# Designing a minibinder for a Yersinia toxin subunit

The target is subunit B of an alpha-xenorhabdolysin family binary toxin from Yersinia proxima, or possibly one domain of it. The binding site is a mostly helical surface that mixes hydrophobic and charged side chains.

Target sequence: MAGINTFPCSCLNYPDINIKTFSQGVKDIFRLAQVKTAGAEALQEKALRVSFYSQRLDIIVRESLSTLQAKLKNTLALTYFTNLDEIDETLISHDIDEESKTEMCKERVNLINSLGNDIAQLKKLFIEKTELLDKSASSLHNVVIIEGIDAILQTEKLRRKQLTKDITAKKLNNQMDIASPRLTELNRQLEQSEKLISGVNVIIKITQEKSAVVAEAEKLSRAWHQFINEMTALQGTVVSEVGLSKPLLKQLSYLESLIKQFTQR

Starting binder, 85 residues: MSADEVVAEIYKVLVEYDALKDTEDLEELKERSIKKLLEIRKNAPEELKEALKELFIILISDIQSGKFNPDNNIKLLVRYWIKVQ

Here is the predicted structure of the unmutated complex.
Amino acid sequence: MAGINTFPCSCLNYPDINIKTFSQGVKDIFRLAQVKTAGAEALQEKALRVSFYSQRLDIIVRESLSTLQAKLKNTLALTYFTNLDEIDETLISHDIDEESKTEMCKERVNLINSLGNDIAQLKKLFIEKTELLDKSASSLHNVVIIEGIDAILQTEKLRRKQLTKDITAKKLNNQMDIASPRLTELNRQLEQSEKLISGVNVIIKITQEKSAVVAEAEKLSRAWHQFINEMTALQGTVVSEVGLSKPLLKQLSYLESLIKQFTQR
Amino acid sequence: MSADEVVAEIYKVLVEYDALKDTEDLEELKERSIKKLLEIRKNAPEELKEALKELFIILISDIQSGKFNPDNNIKLLVRYWIKVQ
């Protein structure tokens, strides 16, 4: 039966989104961005920019899920689906006269036309929210942090190691003057090095969390692109297919699962 | 309310404004966001009210005029955050 249900998208599973990874990633980025970093204003600005766009993405995802769920529920709750099923059951029964049968067929056509308009409105809303999601994920993805940060970290670790050796050597060679100006300066440089290493590690962690958050958002984008394709196919075949609510219920179940996961600890 | 807490509240308003400006009635969102910024300033400690006065003026003006730019306005927020430490 290749000509019936020839649209494979209605049978495809949506991507499995890890909401915990997304939500925890956004929270961790914010927590890390509030840690003071060595190197001052420029590093702090970049960390907060990553946090800004990650929290912006979180808001957009949550608001989009809520809006799309509400629209999908309203579309499914319209009497069109209930009335179509009742009309089809009566027409199959063969116990009605021709005048009643003709009137029910006219009503069926009117309901299908109204459903087609509602499907088009639903598709338009999904397109709008998917474009917003894609823009927001791209803005987060494109925040430039620090090129070559792993090399910077390794260089500073070597400097810390050398400072530690120099301090030890100085203490062994000058046991009577622990507070000497040279030893004080070496300890100051070691402290600065340890702060820089700590700050660079914070930036490395923020970069990793950013990538994880973007990856989960891109999965949601793929799910909504798939649904938009399914709605486009429905617009082409709505009159010819009984039980046209199946892909709508599948997406509703998906959205409800994601929303529920946001409220879990 | 500490300086970190005041800055965090300002930051939340800016994030929400930028996230919703394309999906809601923009003039209503501007009014709501500006009211939130004014409430944060009102509730801030007196020394922070003076130290952050110019920050609030610039942010409110940028939202009202439609000139809000996250990249520039985050730089400004960080500058004042460091200053009030």

All structures and outcomes here are computed, and no affinity is measured. Each step edits the working design, the best binder so far, and is compared with it.

## Helix 1 and nearby contacts

What happens with methionine in place of the binder's Asp18?

Prediction: The design ranks lower, and the edit is dropped. Asp18 lies against target Phe52 and forms a salt bridge with target Arg56. The variant has no reliable pose, so its contacts cannot reveal the cause.

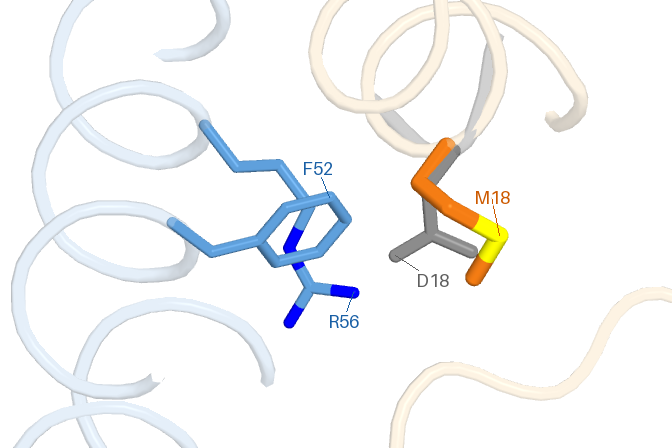
Methionine in place of Asp18 near target Phe52 and Arg56, with the old side chain gray, the new one orange and target residues blue. Dashes in these pictures mark polar contacts in a single prediction; a bond that most other predictions lack is treated as absent in the text.

How does leucine fare in place of the binder's Thr23?

Prediction: The modelled interaction gets much stronger, and Leu23 joins the working design. Threonine only grazes target Lys129 and Leu132, whereas leucine rests against target Glu63 and Leu132. Its longer nonpolar side chain probably covers surface that threonine hardly reaches.

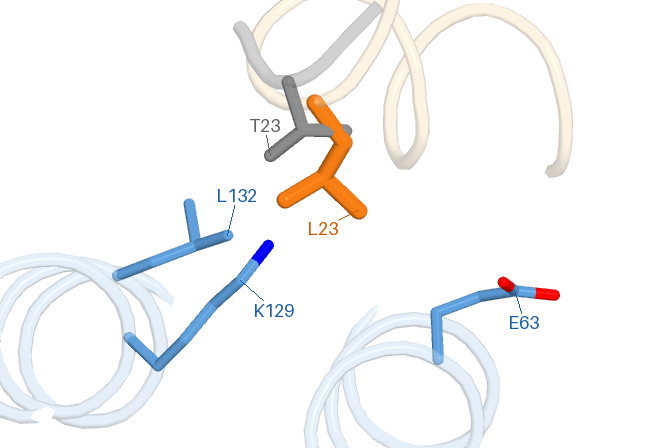
Leucine in place of Thr23, with target Glu63, Lys129 and Leu132.

What if the binder takes alanine in place of Val15, leucine in place of Glu16, glycine in place of Pro70 and methionine in place of Trp81?

Prediction: The combination is predicted to be harmful and is discarded. Ala15 keeps target Phe52 but loses Gln55 and Arg56, Gly70 lets go of target Phe52, and Met81 keeps target Leu48 but loses Gln34 and Gln44. Leu16 gains contact with target Ile59. Thinner packing is a plausible cause, though no single edit can be blamed.

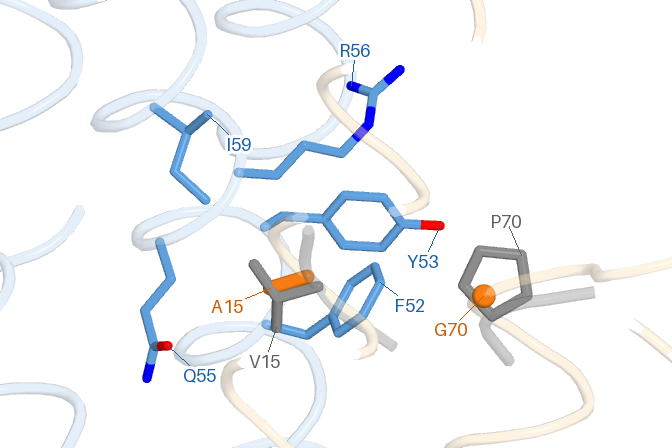
Alanine in place of Val15 and glycine in place of Pro70, with target Phe52, Tyr53, Gln55, Arg56 and Ile59.

## Helix 4

What follows from asparagine in place of the binder's Ile82?

Prediction: This design ranks higher, so Asn82 is kept. Isoleucine leans on target Glu41, while asparagine hydrogen-bonds to target Gln44. An amide probably suits this polar edge better than a hydrocarbon does.

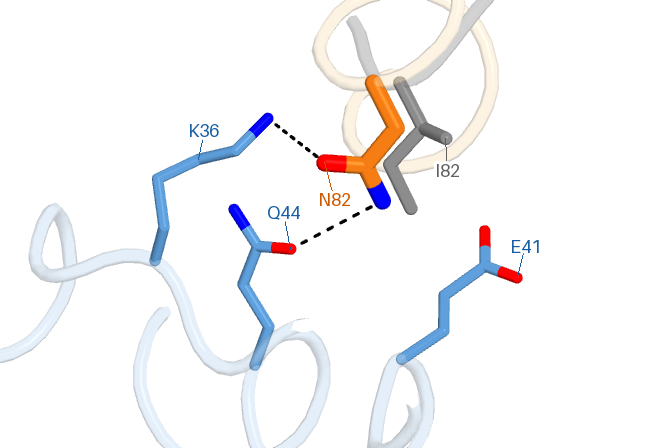
Asparagine in place of Ile82, with target Lys36, Glu41 and Gln44.

And tyrosine in place of the binder's Pro70?

Prediction: The design ranks far lower, and proline stays. Pro70 sits against target Phe52, but the variant cannot be placed with confidence. Tyrosine may be too bulky here, or the start of the helix may depend on proline's rigidity.

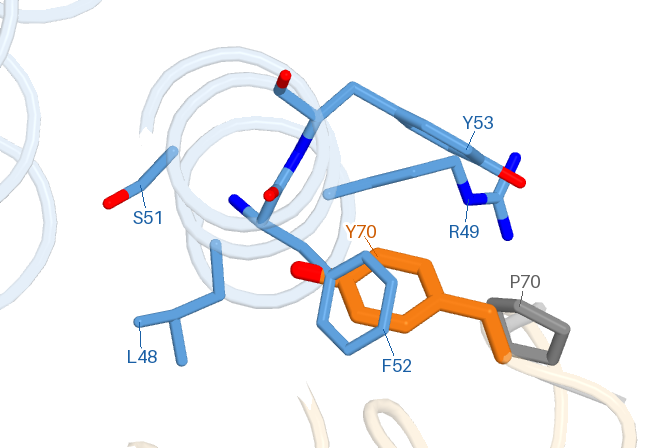
Tyrosine in place of Pro70, laid onto the earlier design's pose, with target Leu48, Arg49, Ser51, Phe52 and Tyr53.

## Along helix 1 and the adjoining loop

What does glutamine do in place of the binder's loop residue Glu24?

Prediction: The edit is predicted to be harmless, but brings no gain and is not kept. Neither side chain holds a contact with the target, which probably explains why removing the charge matters little.

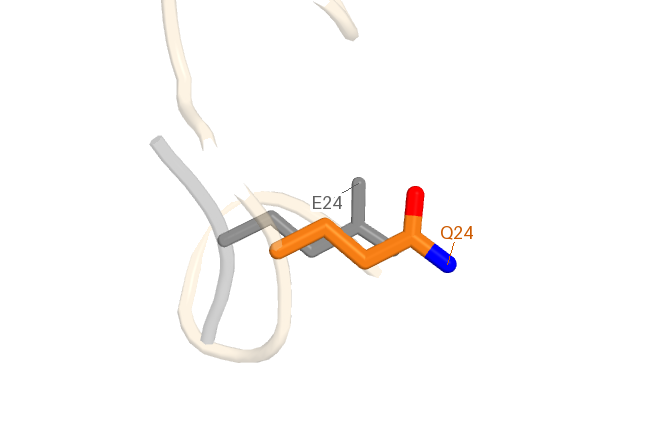
Glutamine in place of Glu24, with no target residue close enough to draw.

What about glutamate in place of the binder's Asp22?

Prediction: The ranking is about the same, so aspartate stays. Asp22 has no lasting target contact, while the longer glutamate touches target Leu132 and forms salt bridges with target Arg56 and Lys135. Such bridges may add little because charged groups give up favorable interactions with water to form them.

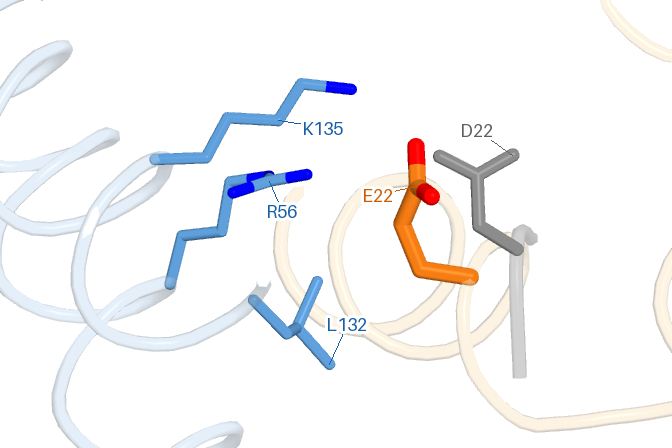
Glutamate in place of Asp22, with target Arg56, Leu132 and Lys135.

How does the binder fare with methionine in place of Ala8, phenylalanine in place of Tyr11, glutamate in place of Asp22 and glutamate in place of Arg41?

Prediction: The set is predicted to be helpful, and all four edits carry forward. Ala8 only brushes target Phe30, whereas Met8 lies against target Phe30 and Gln34. Phe11 gives up tyrosine's hydrogen bonds but keeps its packing with target Phe30, Leu48, Ser51 and Phe52. Glu22 reaches target Leu132 and Lys135, while binder position 41, in helix 2, has no stable target contact either way. Better nonpolar packing may explain the gain, but only Glu22 has been tried alone, without benefit.

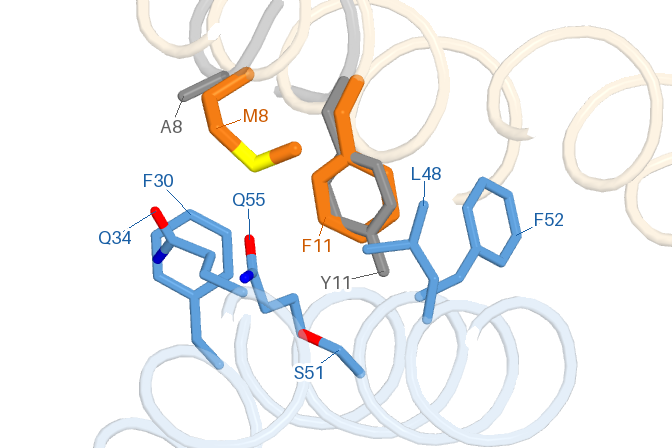
Phenylalanine in place of Tyr11 and methionine in place of Ala8, with target Phe30, Gln34, Leu48, Ser51 and Phe52.

What comes of phenylalanine in place of the binder's Asp18?

Prediction: The modelled interaction holds about level, and aspartate remains. The ring packs against target Phe52 and Arg56, giving up the salt bridge to the latter. That bridge therefore seems dispensable, leaving methionine's earlier result unexplained.

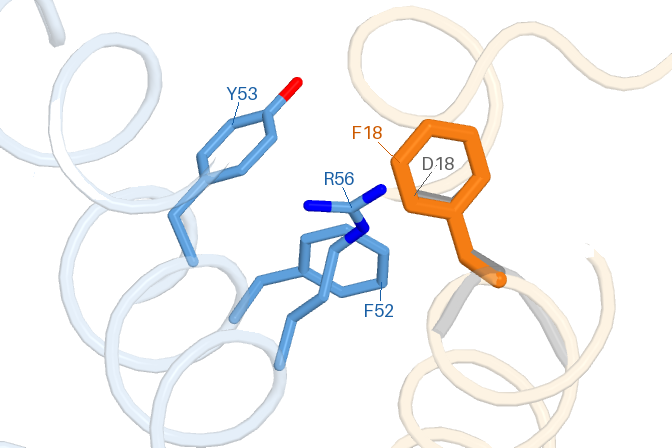
Phenylalanine in place of Asp18, with target Phe52, Tyr53 and Arg56.

What if the binder has lysine in place of Met8, glutamine in place of Asp18, glutamine in place of Leu20 and leucine in place of Glu22?

Prediction: The ranking hardly moves, and none is adopted. Lys8 keeps methionine's contacts and adds a hydrogen bond to target Gln34. Gln18 swaps the salt bridge with target Arg56 for a hydrogen bond, and Gln20 loosens contact with target Ile59. Leu22 loses target Lys135 but touches target Arg56 and Leu132. Gains and losses may cancel.

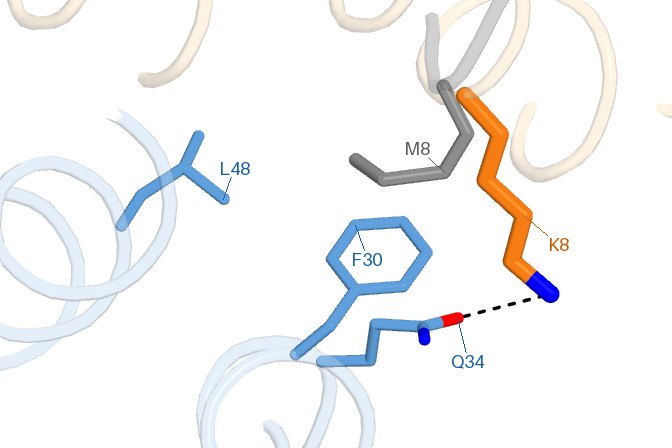
Lysine in place of Met8, with target Phe30, Gln34 and Leu48.

What happens when the binder takes glutamine in place of Asp4, threonine in place of Met8, arginine in place of Ala19 and tyrosine in place of Glu22?

Prediction: The modelled interaction gets much weaker, and the set is dropped. Beforehand, Asp4 skims target Lys36, Met8 covers target Phe30 and Gln34, Ala19 nestles against target Arg56 and Ile59, and Glu22 meets target Leu132 and Lys135. No dependable pose emerges afterwards. Arg19 could crowd its pocket and repel target Arg56, but that edit is not isolated.

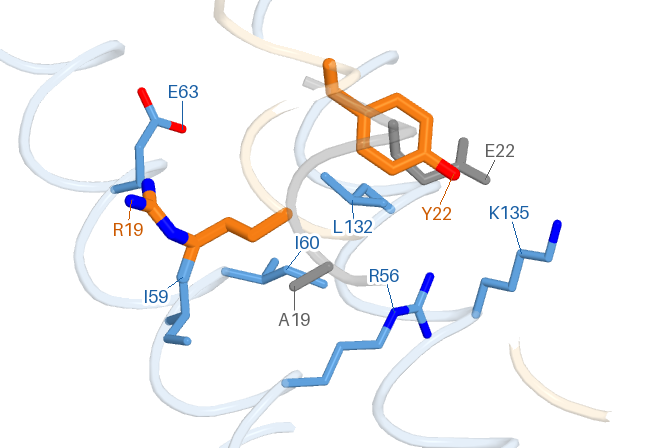
Arginine in place of Ala19 and tyrosine in place of Glu22, with target Arg56, Ile59, Leu132 and Lys135.

How does alanine do in place of the binder's Leu20?

Prediction: It is predicted to be harmless, though leucine is retained. Shortening the side chain removes its contact with target Ile59, suggesting that this contact contributes little.

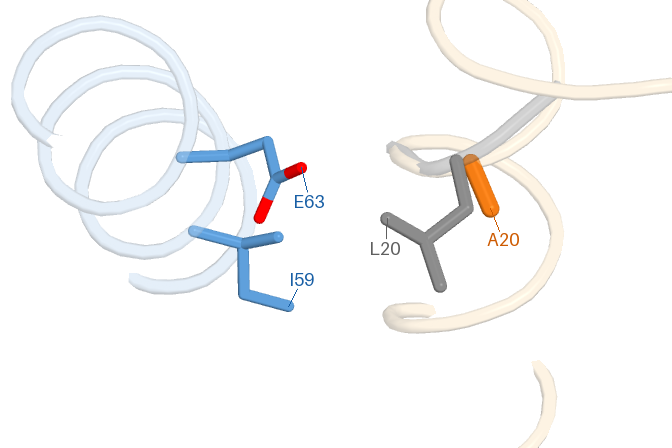
Alanine in place of Leu20, with target Ile59 and Glu63.

## The binder's tail and the middle of helix 1

What results from leucine in place of the binder's terminal Gln85?

Prediction: The design ranks about level, so glutamine stays. Both side chains rest against target Lys36, which suggests little preference for polarity here.

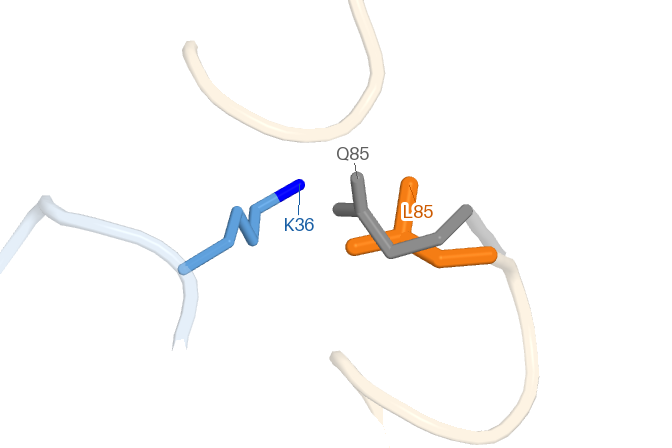
Leucine in place of Gln85, with target Lys36.

And isoleucine in place of the binder's Val15?

Prediction: The modelled interaction is essentially unchanged, and valine remains. Both branched side chains touch target Phe52, Gln55 and Arg56, so the extra carbon finds no new partner.

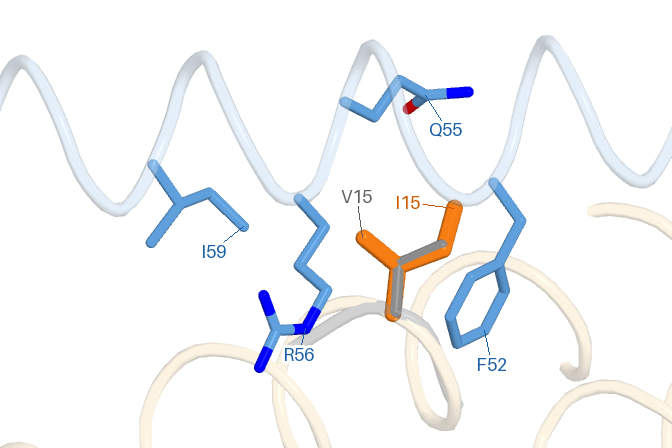
Isoleucine in place of Val15, with target Phe52, Gln55, Arg56 and Ile59.

What does phenylalanine do in place of the binder's Glu16?

Prediction: The edit is predicted to be neutral and is not kept. Like glutamate, the ring only grazes target Ile59, so its hydrophobic surface probably goes unused.

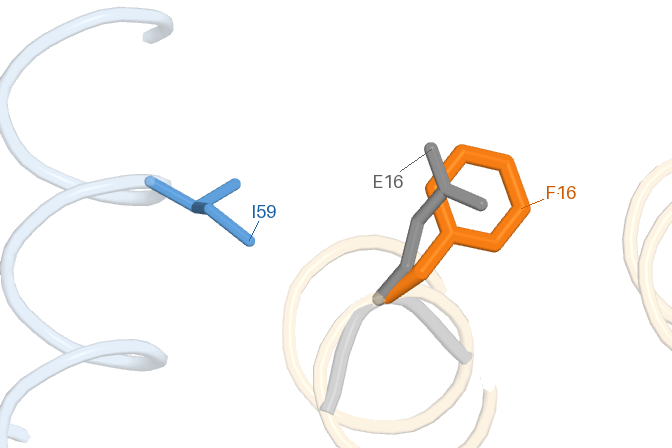
Phenylalanine in place of Glu16, with target Ile59.

## The whole interface

The best design carries the binder edits Met8, Phe11, Glu22, Leu23, Glu41 and Asn82. It ranks far higher than the start, with a confidently predicted interface.

Final sequence: MSADEVVMEIFKVLVEYDALKELEDLEELKERSIKKLLEIEKNAPEELKEALKELFIILISDIQSGKFNPDNNIKLLVRYWNKVQ

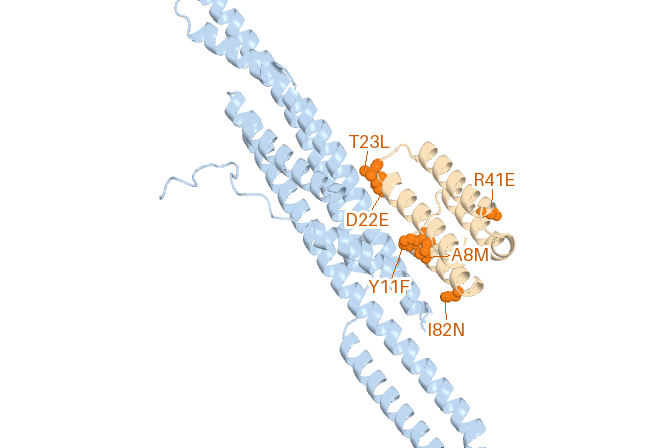
The final complex, with the target pale blue, the binder pale orange and side chains that differ from the start as orange spheres.

The predictions favor nonpolar cover over target Phe30, Leu48 and Phe52, shared among an aromatic ring at binder position 11, valine or isoleucine at 15, a long side chain at 8, and Pro70, Ile74 and Val78. The clearest single gain comes from binder Leu23 beside target Glu63 and Leu132.

At the polar edge, they favor asparagine at binder position 82, which in the final model hydrogen-bonds to target Glu41. Binder Asp71 pairs with target Arg49 and Tyr53, though its importance is untested. Added salt bridges alone bring no predicted gain, and binder positions 16, 20, 24 and 85 tolerate the single edits tried.

In the binder, the predictions argue against tyrosine at 70 and methionine at 18. With less certainty, since these edits come in groups, they also discourage arginine at 19 and trimming positions 15, 70 and 81 together.